# Reshaping a minibinder against a DUF6998 domain-containing protein

The target was a DUF6998 domain-containing protein from Enterobacteriaceae.

Target sequence: MSAREAYRQYREAVTACKGIFARGGNVTGDYGEHLVKQLYGGELLPNSHKSADVRLGDGTLLQVKTRVNKTQLGGIRSWDFDYLIGIQLNDDAEVMLAVRVPGDDANLLI

Starting binder sequence: FFLSREENLLMFRVMQMLGYLDDDDDDDDDDDKKKKKKKLKKKFGKKAKKYLRRAIKLMKKLEDKYGEAAKYFKKKMKKLLKLLD

In silico complex, binder last:
Amino acid sequence: MSAREAYRQYREAVTACKGIFARGGNVTGDYGEHLVKQLYGGELLPNSHKSADVRLGDGTLLQVKTRVNKTQLGGIRSWDFDYLIGIQLNDDAEVMLAVRVPGDDANLLI
Amino acid sequence: FFLSREENLLMFRVMQMLGYLDDDDDDDDDDDKKKKKKKLKKKFGKKAKKYLRRAIKLMKKLEDKYGEAAKYFKKKMKKLLKLLD
Repeated sequence: MSAREAYRQYREAVTACKGIFARGGNVTGDYGEHLVKQLYGGELLPNSHKSADVRLGDGTLLQVKTRVNKTQLGGIRSWDFDYLIGIQLNDDAEVMLAVRVPGDDANLLI
Repeated sequence: FFLSREENLLMFRVMQMLGYLDDDDDDDDDDDKKKKKKKLKKKFGKKAKKYLRRAIKLMKKLEDKYGEAAKYFKKKMKKLLKLLD
């Protein structure tokens, strides 16, 4: 398969995801946030929000970090959230592990 | 999946520890493994093995309900524990 054809197939997949769960950001991240909303409810916050990805009905703020086949989490710029939700997916998009930790504890361990 | 607060913290610690083996860009020699072992011991201290053993025990408990995922993490944890020996 040519590089052009491979990239074209990638673009088609991205477009399909935008029709279902993707919001124009990182597709893996958008999928994780979708899963968290399905599990806990609440509202997805705008991608411009600096500290949180999901706000629950009681005001609880969640930061969601999703990795494929990787376990180490990082890249958090603001700690103004109540819980970090860490999700590891496999290559079949199955959730291998999800953890919920208070943001203060996550800060100490990352 | 639905872990206690303390079990979530344990698993989070172990996830970060297992991240030192996150290697599609796998280190190709044993010297890099030594560096990772030293970094891991510096960050988590003597308790690294203790956390791993507790997490392995948790995975065995969860194997009945979460089979494939629990076996996957148990295998990785045992691999890391063996590296620290």

All structures and effects on binding described here were computational predictions, and none was measured.

## Helix 4 and the amino terminus

The first mutant put lysine in place of Glu68 and tryptophan in place of Tyr72, both in the binder's helix 4. The old residues had no assignable contacts, because the starting design could not be placed reliably on the target. In predicted binding, the mutant outperformed that design and became the parent, the best design so far and the base for further edits. Lys68 formed a salt bridge with the target's Glu94, while Trp72 lay against the target's Thr71, Gln88 and Met96. A complementary charge and a broader ring could both have helped, but this mutant did not separate them.

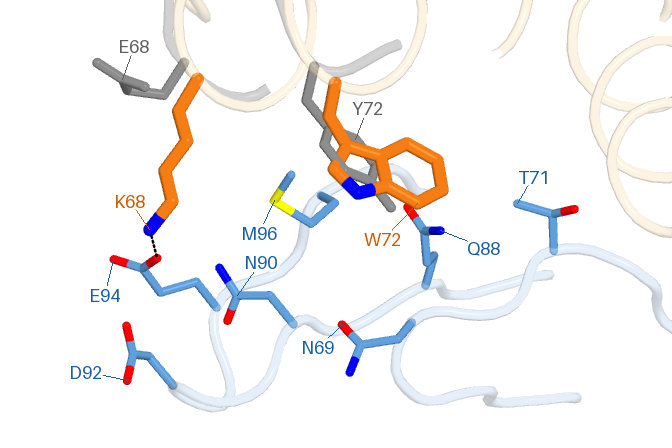
Lysine in place of Glu68 and tryptophan in place of Tyr72, with old side chains gray, new ones orange, and target residues, including Thr71, Gln88, Glu94 and Met96, blue. Here and below, any dashes link polar atoms that lie close in one sampled model; only those that persist from model to model count as bonds in the text.

Next came asparagine in place of Phe1, which had rested on the target's Leu97. The edit appeared to boost modelled binding and was carried forward. Asn1 made no lasting contact, but the binder's Asn8 now packed against the target's Val99. Releasing the terminus may have let helix 1 settle more comfortably.

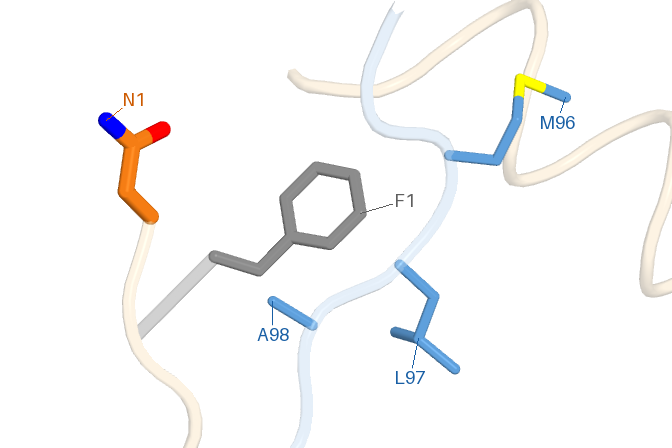
Asparagine in place of Phe1, near the target's Met96, Leu97 and Ala98.

## In and around helix 1

Glutamine was then tried in place of Asn8, which touched the target's Val99 and Arg100 and hydrogen-bonded to the Arg100 backbone. Next to the parent, this mutant was predicted to bind far worse, and it was dropped. No reliable pose remained, so contacts could not explain the loss. That one extra methylene group mattered so much suggested that this parent's pose was easily upset.

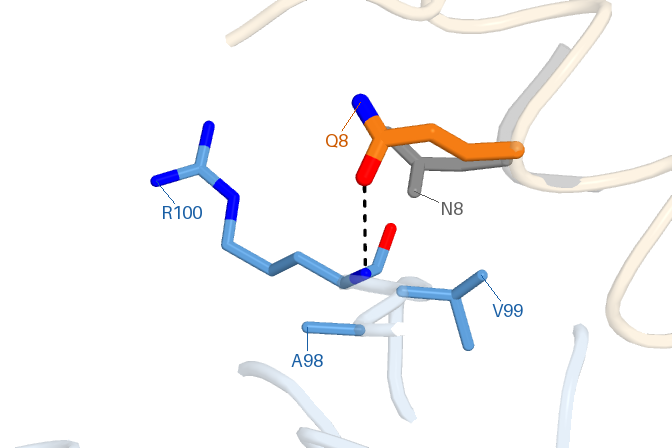
Glutamine in place of Asn8, with the target's Ala98, Val99 and Arg100.

A triple mutant had tyrosine in place of both Asn8 and Asp22, and isoleucine in place of Lys43. All three old residues hydrogen-bonded to the target's backbone: Asn8 at Arg100, Asp22 at Thr71 and Gln72, and Lys43, from helix 2, at Ile110. The mutant was computed to be a far weaker binder than the parent and was discarded. It too lacked a dependable pose. Trading several polar partners for bulky or greasy ones was a plausible cause, though no single edit could be blamed.

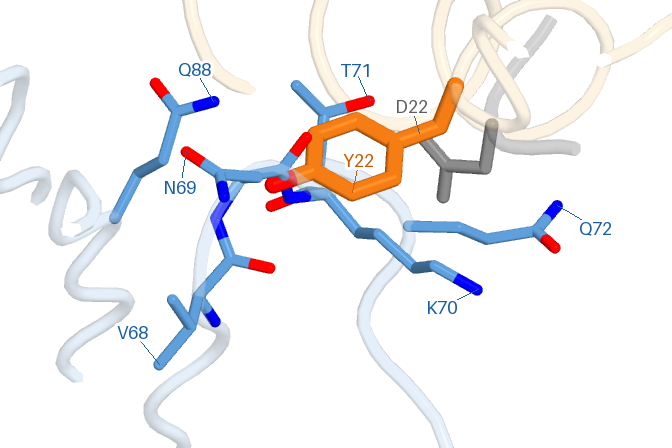
Tyrosine in place of Asp22, overlaid on the parent's pose near the target's Lys70, Thr71 and Gln72.

Threonine went in place of Ser4, a loop residue with no consistent target contact. Interaction with the target was expected to be essentially unaffected, and the parent stayed. Thr4 also found no partner, as suited a conservative edit outside the interface. The binder's Leu18 lost its contact with the target's Thr71, and its Asp22 a hydrogen bond to the target's Gln72, at no apparent cost.

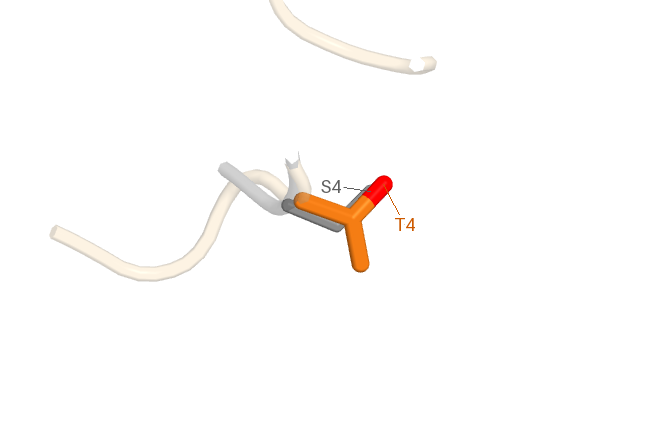
Threonine in place of Ser4, with no target residue near enough to draw.

Another mutant carried methionine in place of Gln16, which lay against the target's Gln72 and Leu73 and hydrogen-bonded to the Leu73 backbone. This edit left predicted binding about as it was and was not kept. Met16 packed against the target's Leu73 and Ile110, while the binder's Asn8 slipped off the target's Val99. New hydrophobic contact may have offset the missing hydrogen bond.

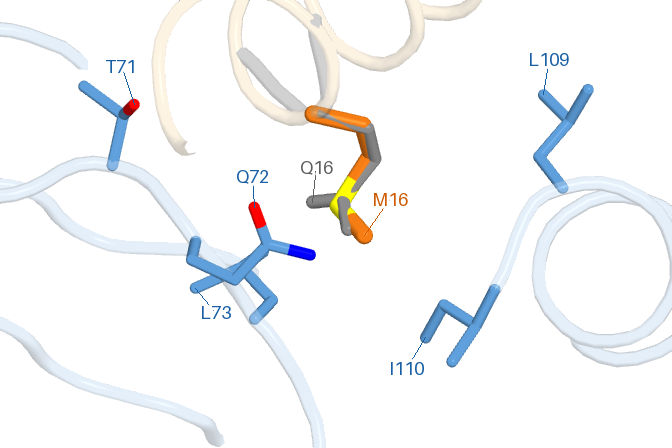
Methionine in place of Gln16, beside the target's Gln72, Leu73 and Ile110.

## The surfaces around the target's Met96, Thr71 and Arg100

In helix 4, tryptophan was put in place of Ala69, which sat against the target's Met96. The mutant underperformed the parent in predicted binding and was set aside. Trp69 reached the target's Gln88, Met96 and Leu97, but the pose shifted. The binder's Tyr66 and Trp72 gained contacts, whereas its Met15 lost hold of the target's Thr71 and its Gln16 left the target's Gln72. The large ring probably made room for itself at the expense of helix 1.

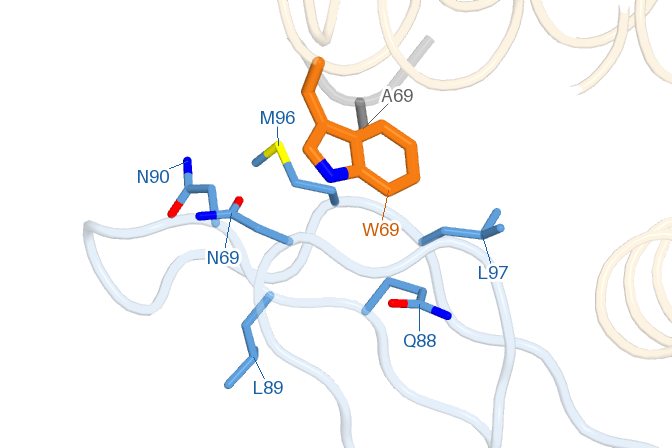
Tryptophan in place of Ala69 near the target's Gln88, Met96 and Leu97, with the parent overlaid on the mutant's pose.

Serine was tested in place of Leu18, a helix 1 residue touching the target's Thr71. The edit appeared to compromise modelled binding, so leucine stayed. Ser18 did form a hydrogen bond to that threonine. Since the leucine's contact had vanished harmlessly in the Thr4 mutant, the cost may instead have come from serine's weaker tendency to form a helix.

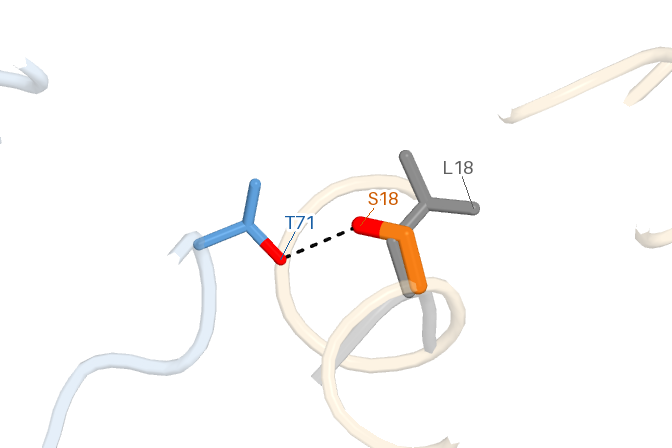
Serine in place of Leu18, next to the target's Thr71.

A double mutant placed glutamate at Asn8 and arginine at Tyr20. The asparagine had engaged the target's Val99 and Arg100, while the tyrosine only grazed the target's Gln72. Compared with the parent, the mutant was predicted to bind worse and was not pursued. Glu8 kept the Arg100 contacts but not Val99, and Arg20 merely brushed the target. The binder's Leu18 and Asp22 also lost contacts around the target's Lys70 and Thr71. Helix 1 seemed less well seated, through either edit or both.

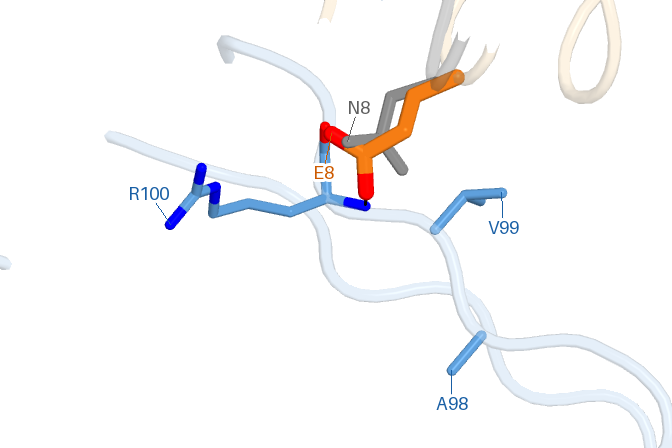
Glutamate in place of Asn8, with the target's Ala98, Val99 and Arg100.

Glutamate was then restored in place of Lys68, which paired with the target's Glu94 and leaned on its Met96. Interaction was expected to be disfavoured, and lysine was retained. Glu68 made no salt bridge and scarcely reached Met96, although the binder's Phe73 gained contact with the target's Gln88. This reversal isolated one of the first two edits and suggested that a positive charge suited the acidic Glu94.

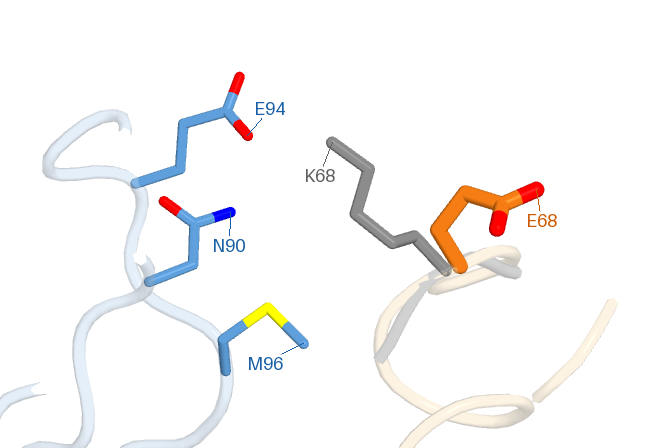
Glutamate in place of Lys68, near the target's Asn90, Glu94 and Met96.

Further along helix 4, tyrosine went in place of Phe73, whose ring lay on the target's Met96 and Leu97. The edit greatly strengthened predicted binding and gave a new parent. Tyr73 packed against the target's Thr71, Gln88 and Leu97 and hydrogen-bonded to Gln88. The added hydroxyl probably anchored the ring on this partly polar surface, outweighing the contacts that the binder's Leu18, Gly19 and Asp22 lost with the target's Thr71.

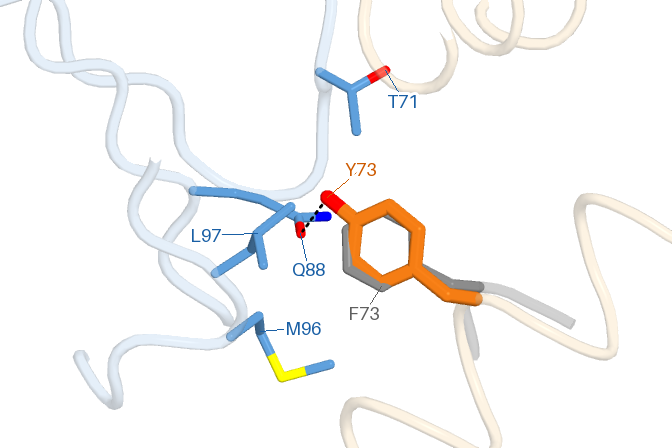
Tyrosine in place of Phe73, among the target's Thr71, Gln88, Met96 and Leu97.

The next mutant combined valine in place of Arg13, isoleucine in place of Leu40 and methionine in place of Tyr66. Arg13 had touched the target's Leu109, Leu40 had no regular partner, and Tyr66 skimmed the target's Met96 and Leu97. The mutant outperformed the parent in computed binding and replaced it. The new residues made much the same contacts, but the binder's Gly19 regained its hydrogen bond to the target's Thr71, and its Asp22 those to the target's Thr71 and Gln72 backbone. The benefit may have been indirect, through the seating of helix 1, and could not be assigned to one edit.

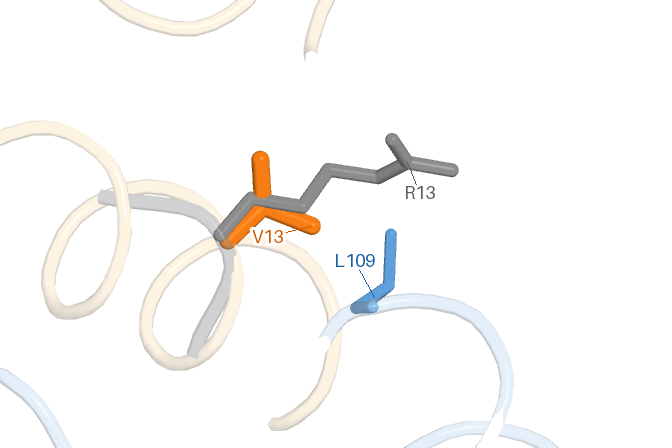
Valine in place of Arg13, beside the target's Leu109.

Glutamine in place of Asn8 then came with serine in place of Lys46 and isoleucine in place of Lys74. Asn8 held the target's Arg100, while neither lysine had a stable target contact. The combination appeared neutral for predicted binding and was not adopted. Gln8 kept the hydrogen bond to the Arg100 backbone and touched the target's Val99, while the binder's Gln16 left the target's Gln72. Either the newer parent or the accompanying edits might have made glutamine tolerable.

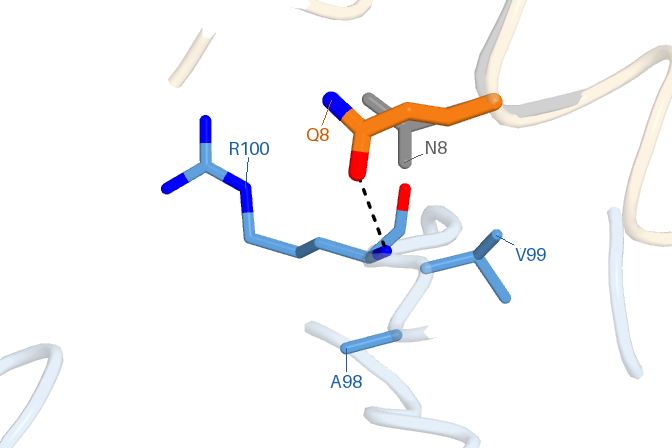
Glutamine in place of Asn8, near the target's Ala98, Val99 and Arg100.

Histidine was tried in place of Tyr73, which contacted the target's Thr71, Gln88 and Leu97. Next to the parent, this mutant was modelled to bind worse, and tyrosine stayed. His73 still hydrogen-bonded to Gln88 and touched Leu97, but no longer packed against Thr71 or Gln88. Taken with phenylalanine, this suggested that the site favoured a large ring and a hydrogen-bonding group together.

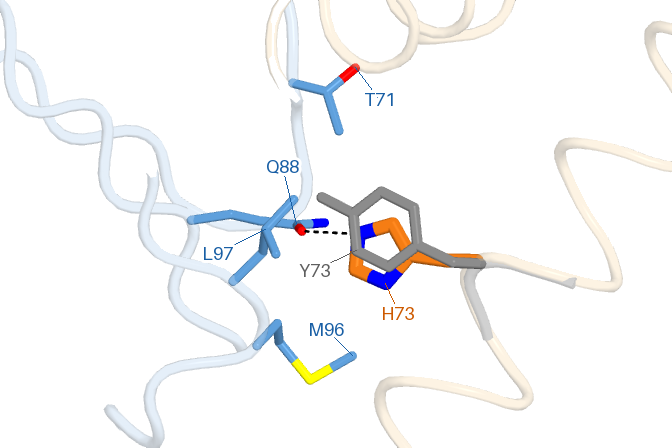
Histidine in place of Tyr73, among the target's Thr71, Gln88, Met96 and Leu97.

## The two ends of helix 1

Just past helix 1, glycine went in place of Asp23, which formed a salt bridge with the target's Lys70. The mutant was predicted to be about as effective a binder as the parent, which was kept. Gly23 had no steady partner, and the binder's Asp22 lost its hydrogen bonds to the target's backbone. These polar links may have added little, as often happens where water competes for them.

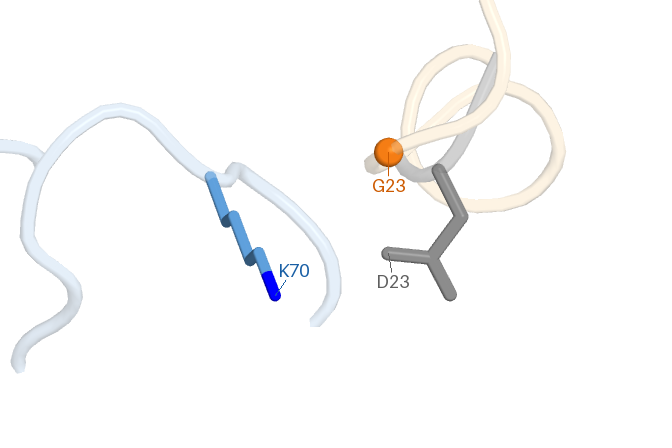
Glycine in place of Asp23, near the target's Lys70.

Glutamine in place of Asn8, the partner of the target's Arg100, was now tried alone on this parent. Interaction was expected to be largely unaffected, and asparagine remained. Gln8 again bonded to the Arg100 backbone and touched the target's Val99. The binder's Asn1 gained a hydrogen bond to the target's Ala98 backbone, while its Met15 and Gln16 lost some packing. The same edit had been very costly earlier, so the edits accepted since had probably made the pose more forgiving.

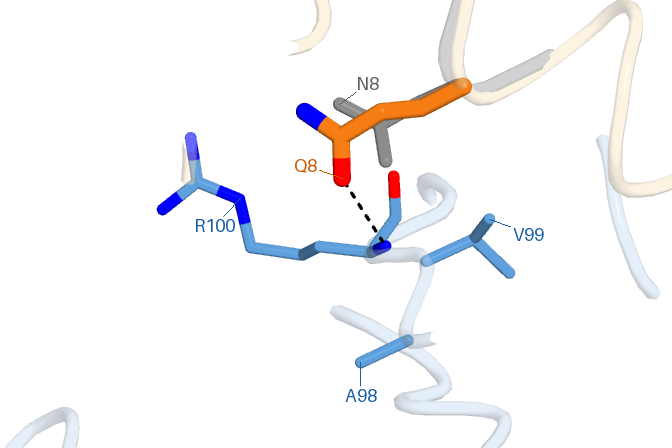
Glutamine in place of Asn8, beside the target's Ala98, Val99 and Arg100.

Another mutant joined glutamine in place of Asn8, glycine in place of Asp23 and glutamate in place of Asp30. The first two old residues engaged the target's Arg100 and Lys70 respectively, and the third had no lasting contact. The edits left computed binding much as it was and were not carried forward. Gln8 and Gly23 behaved as they had separately, the binder's Asp22 again lost its hydrogen bonds, and Glu30 found no partner. The individually tolerated edits thus seemed tolerable together.

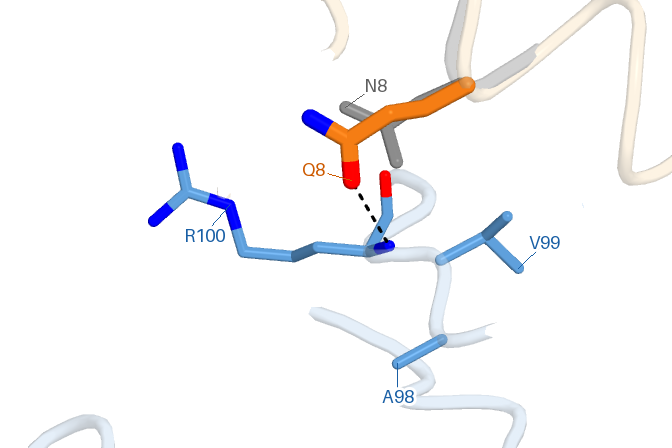
Glutamine in place of Asn8, shown with the target's Ala98, Val99 and Arg100.

Tyrosine in place of Gly19 was combined with tryptophan in place of Tyr20 and glutamine in place of Asp23. The Gly19 backbone had hydrogen-bonded to the target's Thr71, Tyr20 had brushed the target's Gln72, and Asp23 had paired with the target's Lys70. The mutant underperformed the parent in predicted binding and was dropped. Tyr19 kept the backbone bond and reached Gln72, but Trp20 and Gln23 made no stable contacts, and the binder's Gln16 and Asp22 lost some of theirs. Similar losses had been tolerated before, so the added aromatic bulk was a plausible but unproven cause.

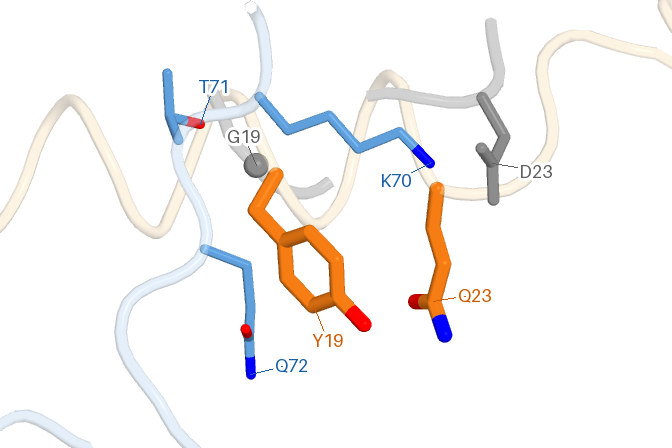
Tyrosine in place of Gly19 and glutamine in place of Asp23, near the target's Lys70, Thr71 and Gln72.

## The whole interface

The best design carried Asn1, Val13, Ile40, Met66, Lys68, Trp72 and Tyr73. It was predicted to bind far better than the starting design, with a confidently modelled interface.

Final binder sequence: NFLSREENLLMFVVMQMLGYLDDDDDDDDDDDKKKKKKKIKKKFGKKAKKYLRRAIKLMKKLEDKMGKAAKWYKKKMKKLLKLLD

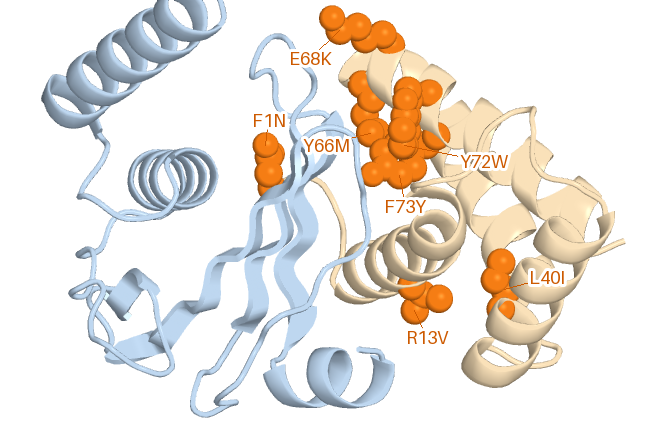
The final complex, with the target pale blue, the binder pale orange, and side chains that differ from the start as orange spheres.

The predictions favoured a binder that met this target mainly through helices 1 and 4. Helix 1 laid hydrophobic Phe12 and Met15, neither of them ever edited, on the patch around the target's Leu73 and Val99. Nearby, the binder's Asn8, Gln16 and Asp22 hydrogen-bonded to the target's backbone, although methionine was tolerated at position 16 and, in the final parent, glutamine at 8. The salt bridge from position 23 appeared dispensable.

On helix 4, the predictions favoured a positive charge at 68 facing the target's Glu94, a small residue at 69 and, most clearly, tyrosine at 73 to both pack against and hydrogen-bond to the target's Gln88. Tryptophan at 72 covered the adjoining surface, though it was never tested alone. They disfavoured an acid at 68, a bulky ring at 69, histidine at 73, serine at 18 and, less certainly, added bulk at 19 and 20 or replacing the backbone-binding residues at 8, 22 and 43 all at once.